A nanobody against a phosphoribosyltransferase-like protein

How does a binder hold a surface where greasy side chains lie among hydroxyls, exposed backbone and charges of both signs? Burying the greasy parts pays, but polar groups buried with them lose their water and need new partners. This is the problem posed by a phosphoribosyltransferase-like protein from Akkermansia glycaniphila. Every structure and change in binding described here is computed, not measured.

The target sequence: MEIIPYISQESIATRVPMLAKKILNTLGNDETIIAFVLLNGGLWFASDLLRYLPSNYRLESFRVTSYGEGTSSSGAVHWEQNMPAFAGKKVLIIDDVLDTGLTMHTIKNKLLENGAAAVYTVVAVYKQGQRLVNCEADFHAFTAGNDFLVGYGMDYAGQFRNLPYIGRLSL

The starting nanobody: QVQLVESGGGLVQAGGSLRLSCAASGITSIIEIMAWYRQDPGKQRALVARIDLLGRTEYDDSVKGRFTISRDNAKNTVHLQMNSLKPEDTAVYYCNAIYNKYGYQYWGQGTQVTVSS

Structure prediction before any mutation:
């Protein structure tokens, strides 16, 4: 198992403030915007990104380990317990990578169903050509192909999320 | 760390039914796709049925109308209801889970299904 550096810590440090400016130009700084971080993967990127956005970007987080339409007996409690009221608010979903889009699509639709006024998406890495649903990112810092990525929140079996760079994992 | 545990296999007479179940544990991210594959002796694993997070399904033509895949997203379990079983359905059946966010797959140990004539 080998980790091949792909996107350096320095490139991340340069790109993220530029991305924050693009987000601010689009979403503005005069209304509350819910910065909805998908944990655990989105933690590192969100921490860097949010430091360059104004205080109207209010942090909320959601730990994604299961999803269901069922009741609390089936694990749906995680979803409901961490789902603050989004009614009438603009939401920016923050995550580490967009791959198939299934998870992002599901969460975006759930927020809209619960009354969010608009839902925007930002990812650290936008993977090309992997979509299984009509779901794109409104903003992204980097693009990648089909490689297995680790670091900057992305894991292999719970490992390597804390790498300060993005690497390709060769098994 | 992630483990898939199948159950429900066994011996059944032709025309009978079996229900396969697979439970995932050690989950670090949401599982986007769950599936059942089969392996015949000397062959590669072949898709039997697949279900994604939105409930969209895909079936091999040979099982359409007889098999039904379902999942409980909150429990991270997948089931295969196998009706009108034929001797040709005899195989080892494997549970498969895809963490498509990172492109990683997990496989169960397999469960034998044997359909006697």
């Amino acid at each position: 198992m080998e980790i091949i550096p792909y996107i350096s810590q320095e490139s991340i440090a340069t790109r993220v403030p530029m991305l924050a400016k693009k987000i601010l130009n689009t979403l503005g700084n005069d209304e509350t915007i819910i910065a909805f971080v998908l944990l655990n993967g989105g933690l590192w990127f969100a921490s860097d990104l949010l430091r360059y956005l104004p205080s109207n970007y209010r942090l909320e987080s959601f730990r994604v380990t299961s999803y269901g339409e069922g009741t609390s007996s089936s694990g749906a409690v995680h979803w409901e317990q961490n789902m603050p009221a989004f009614a009438g608010k603009k939401v920016l979903i923050i995550d580490d990578v967009l791959d198939t889009g299934l998870t992002m699509h599901t969460i975006k639709n759930k927020l809209l169903e619960n009354g969010a006024a608009a839902v925007y998406t930002v990812v650290a890495v936008y993977k090309q050509g992997q979509r299984l649903v009509n779901c794109e990112a409104d903003f992204h810092a980097f693009t990648a192909g089909n490689d297995f990525l680790v670091g900057y929140g992305m894991d292999y079996a719970g490992q390597f999320r804390n790498l300060p760079y993005i690497g390709r994992l060769s098994l | 760390q992630v483990q898939l545990v199948e159950s429900g296999g066994g011996l059944v007479q032709a025309g009978g039914s079996l229900r396969l179940s697979c439970a995932a544990s050690g989950i670090t991210s949401i599982i986007e796709i769950m599936a059942w594959y089969r392996q015949d002796p000397g062959k590669q694993r072949a898709l039997v049925a697949r279900i994604d997070l939105l409930g969209r399904t895909e079936y091999d033509d040979s099982v359409k109308g007889r098999f039904t895949i379902s999942r409980d997203n909150a429990k991270n379990t997948v089931h295969l209801q196998m009706n009108s079983l034929k001797p040709e359905d005899t195989a080892v059946y494997y549970c498969n889970a895809i963490y498509n966010k990172y492109g990683y797959q997990y496989w169960g140990q397999g469960t034998q299904v044997t359909v006697s004539s």

Both chains are numbered sequentially, without an antibody numbering scheme. Replacements are always in the binder, whose binding loops are CDR1, CDR2 and CDR3. Each mutant is made from the current lead, initially the starting nanobody, and compared with it.

What do I27L and L54F together do to binding? I27 in CDR1 rests against the target's T65, and L54 in CDR2 against its helical L102 and H105. They are predicted to impair it, so both are dropped. The mutant has no reliable bound arrangement. The ring may be too bulky beside the helix, but the two effects cannot be separated.

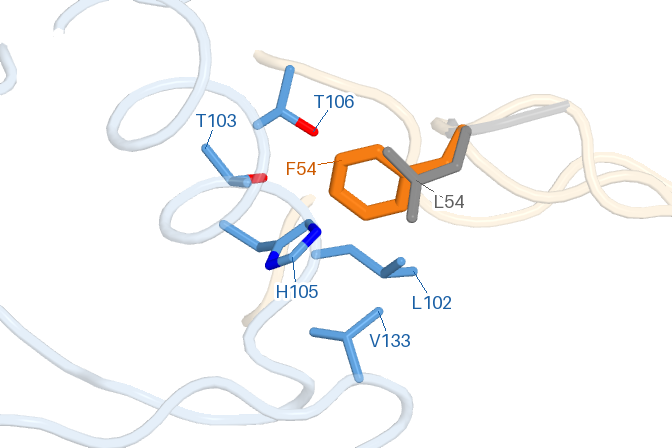
L54F overlaid on the earlier pose near target L102 and H105, with the old side chain gray, the new one orange and the target's residues blue. Only one of the repeated predictions is pictured each time, with dashes for its possible hydrogen bonds; the text counts only contacts that most of the models share.

Do K101N and Y102K make the binder stickier? In CDR3, K101 forms salt bridges with the target's D95 and D96 and touches V97, while Y102 hydrogen-bonds to D96 and lies against F148 and M154. Yes, stickier by prediction, and this becomes the current lead. N101 hydrogen-bonds to the target's K127 and L149 backbone and touches F148, and both new residues bond to D99 through their backbones. These bonds may outweigh the lost salt bridges, though the credit belongs to the pair.

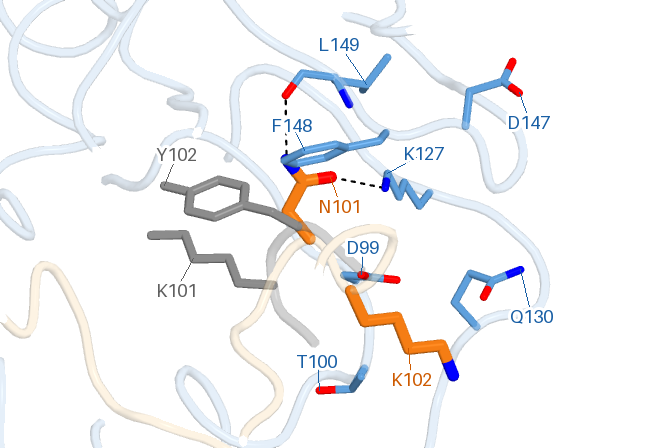
K101N and Y102K with target D99, K127, F148 and L149.

Would Y104F help or hurt the interaction? This CDR3 tyrosine leans on the target's F148, Y156 and L171. It is predicted to hurt badly, leaving no dependable pose. Only a hydroxyl is removed, and it had no evident bond to the target, so the contacts do not explain the result.

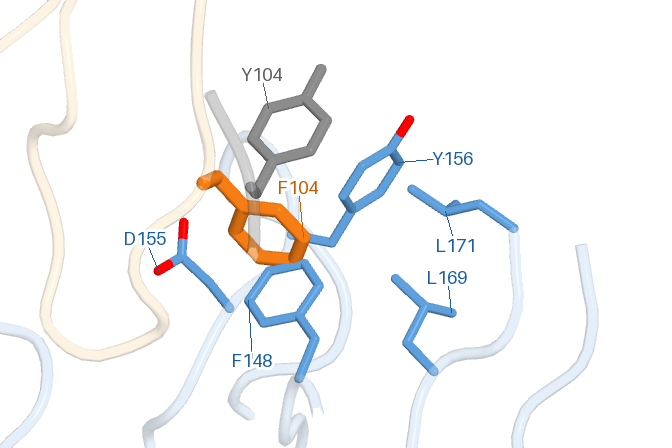
Y104F overlaid on the earlier pose near target F148, Y156 and L171.

Do L54R and N101D make a better binder? L54 covers the target's L102 and H105, and N101 bonds to its D99, K127 and L149. No, the prediction is a far worse one, with no trustworthy placement. Arginine brings charge to a largely greasy contact, while aspartate cannot donate a side-chain hydrogen bond and may be repelled by the target's D99. Either could be responsible.

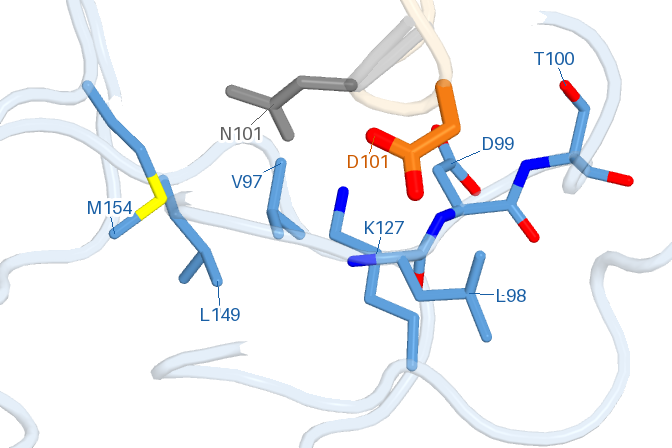
N101D overlaid on the earlier pose near target D99, K127 and L149.

How does S29Y affect binding? This CDR1 serine only grazes the target's V64 and T65. Predicted binding is greatly impaired, and no clear complex emerges. A light contact need not mean spare room, and the ring probably crowds the target or distorts its own loop.

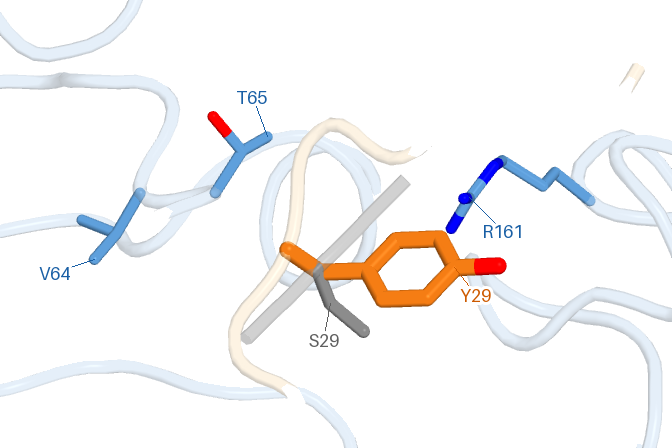
S29Y overlaid on the earlier pose near target V64, T65 and R161.

Is the binder stickier with E32D? E32 in CDR1 hydrogen-bonds to the target's T100 and to both the side chain and backbone of T103, while touching L102. No, it is predicted to be far less sticky, and its position becomes uncertain. Aspartate keeps the charge but is a carbon shorter, so it probably cannot reach the same partners.

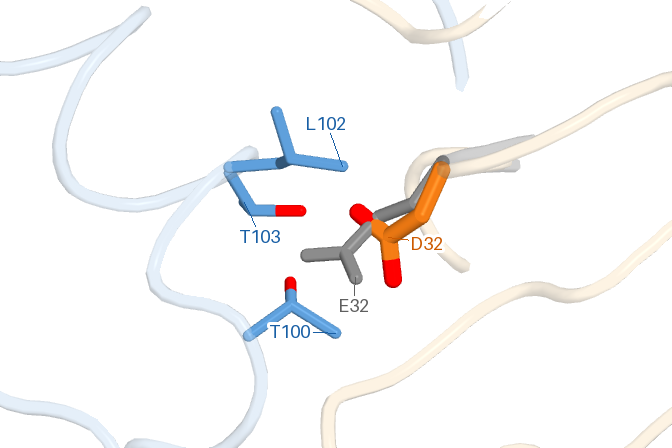
E32D overlaid on the earlier pose near target T100, L102 and T103.

Does I30V help or hurt? I30 in CDR1 makes a backbone-to-backbone hydrogen bond with the target's V64 and nestles against V64 and T65. It hurts greatly in the prediction. Valine keeps only the side-chain contact with V64, and the binder shifts, with I27 leaving the target's T65, L53 leaving T106, and framework N73 losing its backbone bond to Y67. The missing carbon apparently helps seat this whole side of the nanobody.

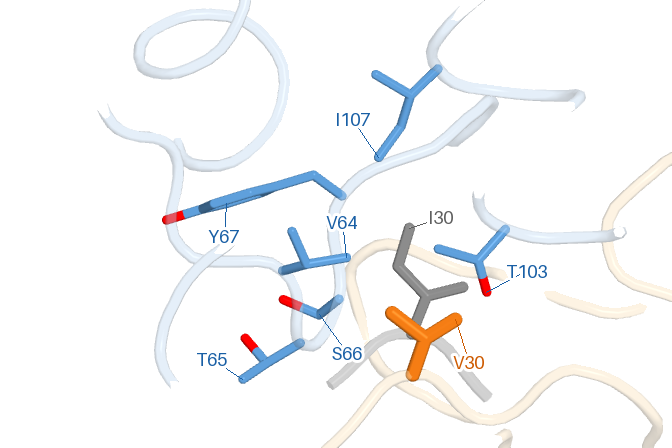
I30V with target V64, T65, Y67 and I107.

Is a mutant with I30R, N100Y and N101K a better binder? I30 sits against the target's V64 and T65, N100 in CDR3 brushes V97, D99, T100 and T103, and N101 bonds to D99, K127 and L149. No, it is expected to be much worse, and no convincing pose is found. Charge in a greasy spot, added bulk and the loss of N101's bonds are all plausible causes, none tested alone here.

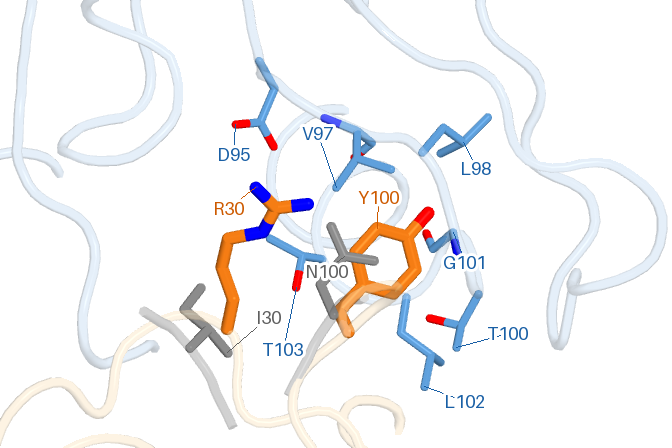
I30R and N100Y overlaid on the earlier pose near target V97, T100 and T103.

What happens to binding with I27Q and N101Y? I27 touches the target's T65 and bonds through its backbone to R63, while N101 holds D99, K127 and L149. Computed binding falls sharply, with no settled arrangement. Tyrosine may not fit where the small amide did, although the more polar glutamine could share the blame.

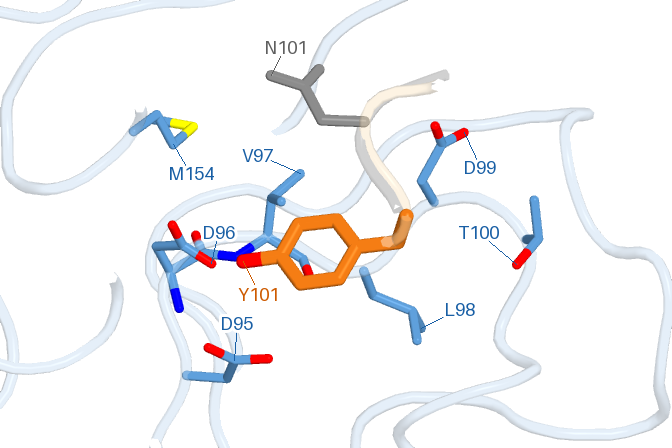
N101Y overlaid on the earlier pose near target V97, D99 and M154.

Does I30L make the binder stickier? Again, I30 lies against the target's V64 and T65, with a backbone bond to V64. Yes, it is predicted to be stickier, and I30L joins the current lead. Leucine keeps those contacts and adds the target's S66. It has the same volume as isoleucine but branches farther out, which likely fills the space that valine falls short of.

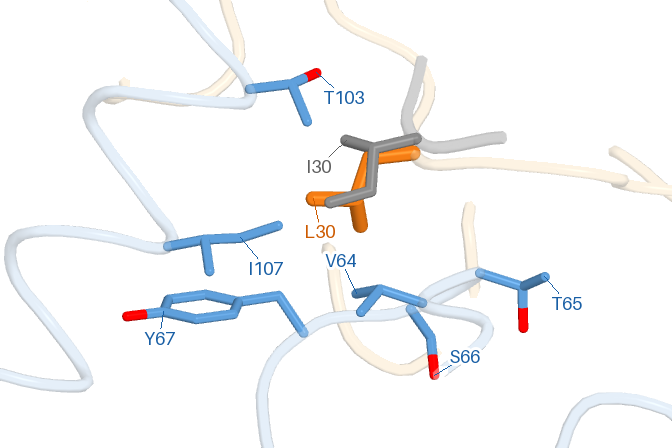
I30L with target V64, T65, S66 and I107.

Would L53P help or hurt? L53 in CDR2 rests on T106 of the target's helix. The modelled interaction is badly hurt, and the binder cannot be placed with assurance. Proline shortens the greasy reach and constrains the backbone, and either change could unsettle the loop.

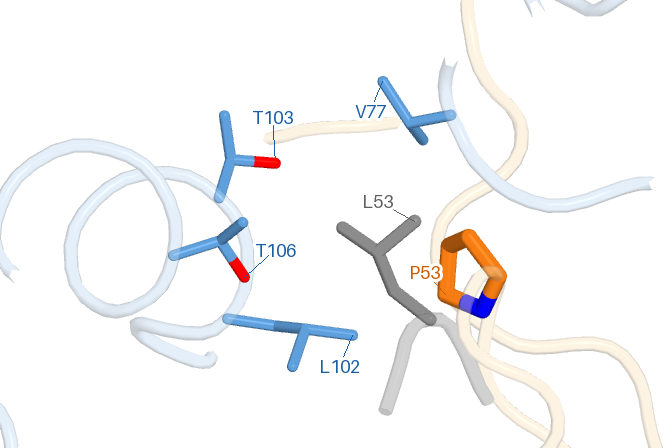
L53P with target L102, T103 and T106.

Do T28D and Y104F make a better binder? T28 in CDR1 lightly touches the target's L39, N40, R63, T65 and R161, and Y104 now leans on Y156. No, a worse one is predicted, and the pair is set aside. D28 gains salt bridges to the target's R63 and R161 and a hydrogen bond to N40, but approaches the negative D155. F104 keeps Y156, yet N100 loses a bond to the target's V97 backbone and N101 loses K127. Given its earlier showing alone, Y104F is the likelier culprit.

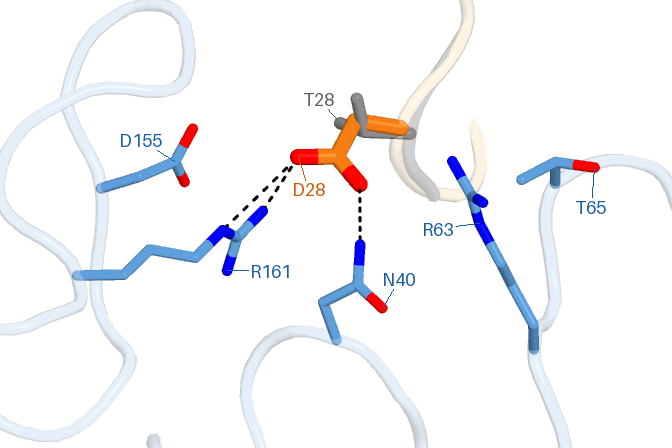
T28D with target N40, R63, D155 and R161.

What do I27L, T28D and Y104R do to binding? I27 touches the target's T65, T28 skims the region around R63 and R161, and Y104 meets Y156. They enhance predicted binding, and all three enter the current lead. L27 keeps T65, D28 pairs with the target's R161, and R104 lies against F148 and pairs with D155. Each new charge also has a like charge nearby, but together they may complement the target's D155 and R161. Elsewhere, E32 fits closer to the target's T103, L53 moves from T106 to L102, and K102 leaves T100. No single replacement can claim the gain.

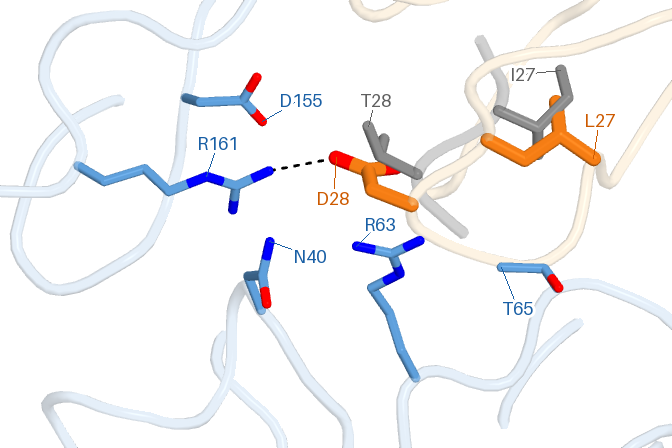
T28D and I27L with target T65, D155 and R161.

Does N100L make the binder stickier? N100 in the current lead hydrogen-bonds to the backbone of the target's V97. No, far less sticky by prediction. Leucine finds no lasting contact, E32 loses its close fit to the target's T103, and N101 leaves V97, although K102 gains a bond to Q130. A hydrocarbon cannot replace the amide's bond, which probably steadies the neighboring residues too.

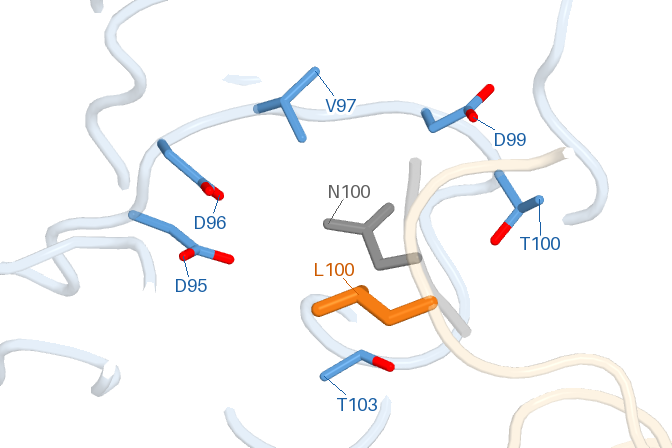
N100L with target V97, D99 and T103.

Would N100S help or hurt? It replaces the same amide bonded to the target's V97 backbone. It is predicted to hurt, so asparagine stays. Serine merely brushes the target's D99, and the same E32 and N101 contacts disappear, though N73 gains a hydrogen bond to the target's Y67. Polarity alone seems insufficient without the amide's reach.

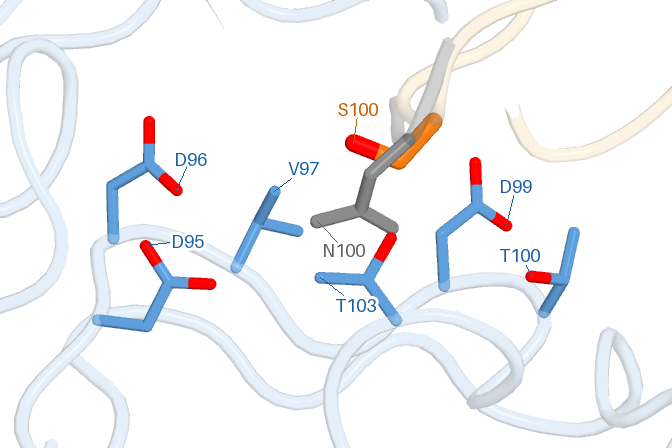
N100S with target V97, D99 and T103.

The best design overall carries I27L, T28D, I30L, K101N, Y102K and Y104R. It is predicted to bind far better than the start, with a confidently modelled interface.

Its sequence: QVQLVESGGGLVQAGGSLRLSCAASGLDSLIEIMAWYRQDPGKQRALVARIDLLGRTEYDDSVKGRFTISRDNAKNTVHLQMNSLKPEDTAVYYCNAIYNNKGRQYWGQGTQVTVSS

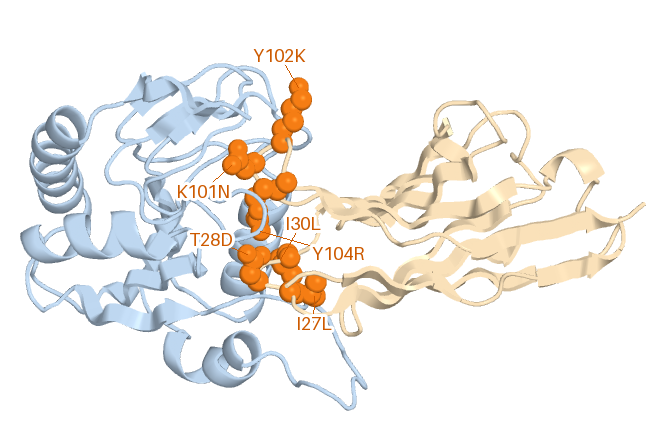
The final complex, with the target pale blue, the binder pale orange and side chains that differ from the start as orange spheres.

What, then, does this target want? The predictions favor leucine at binder position 30 against the target's V64 to S66 and I107, with the framework's N73 and A74 bonding backbone to backbone with Y67. They favor a full-length glutamate at 32 for the target's T100 and T103, and leucines at 53 and 54 over its L102. In CDR3 they favor asparagines at 100 and 101, reaching the target's V97 backbone, K127 and L149 backbone, with N101 introduced alongside K102. An acid at 28 and arginine at 104, facing the target's R161 and D155, are favored as a set with L27.

They disfavor shortening positions 30, 32 or 100, a large ring at 29, proline at 53, leucine at 100 and phenylalanine at 104. Bulky or charged replacements at 54 and 101 are also suspect, though they were tried only in combinations.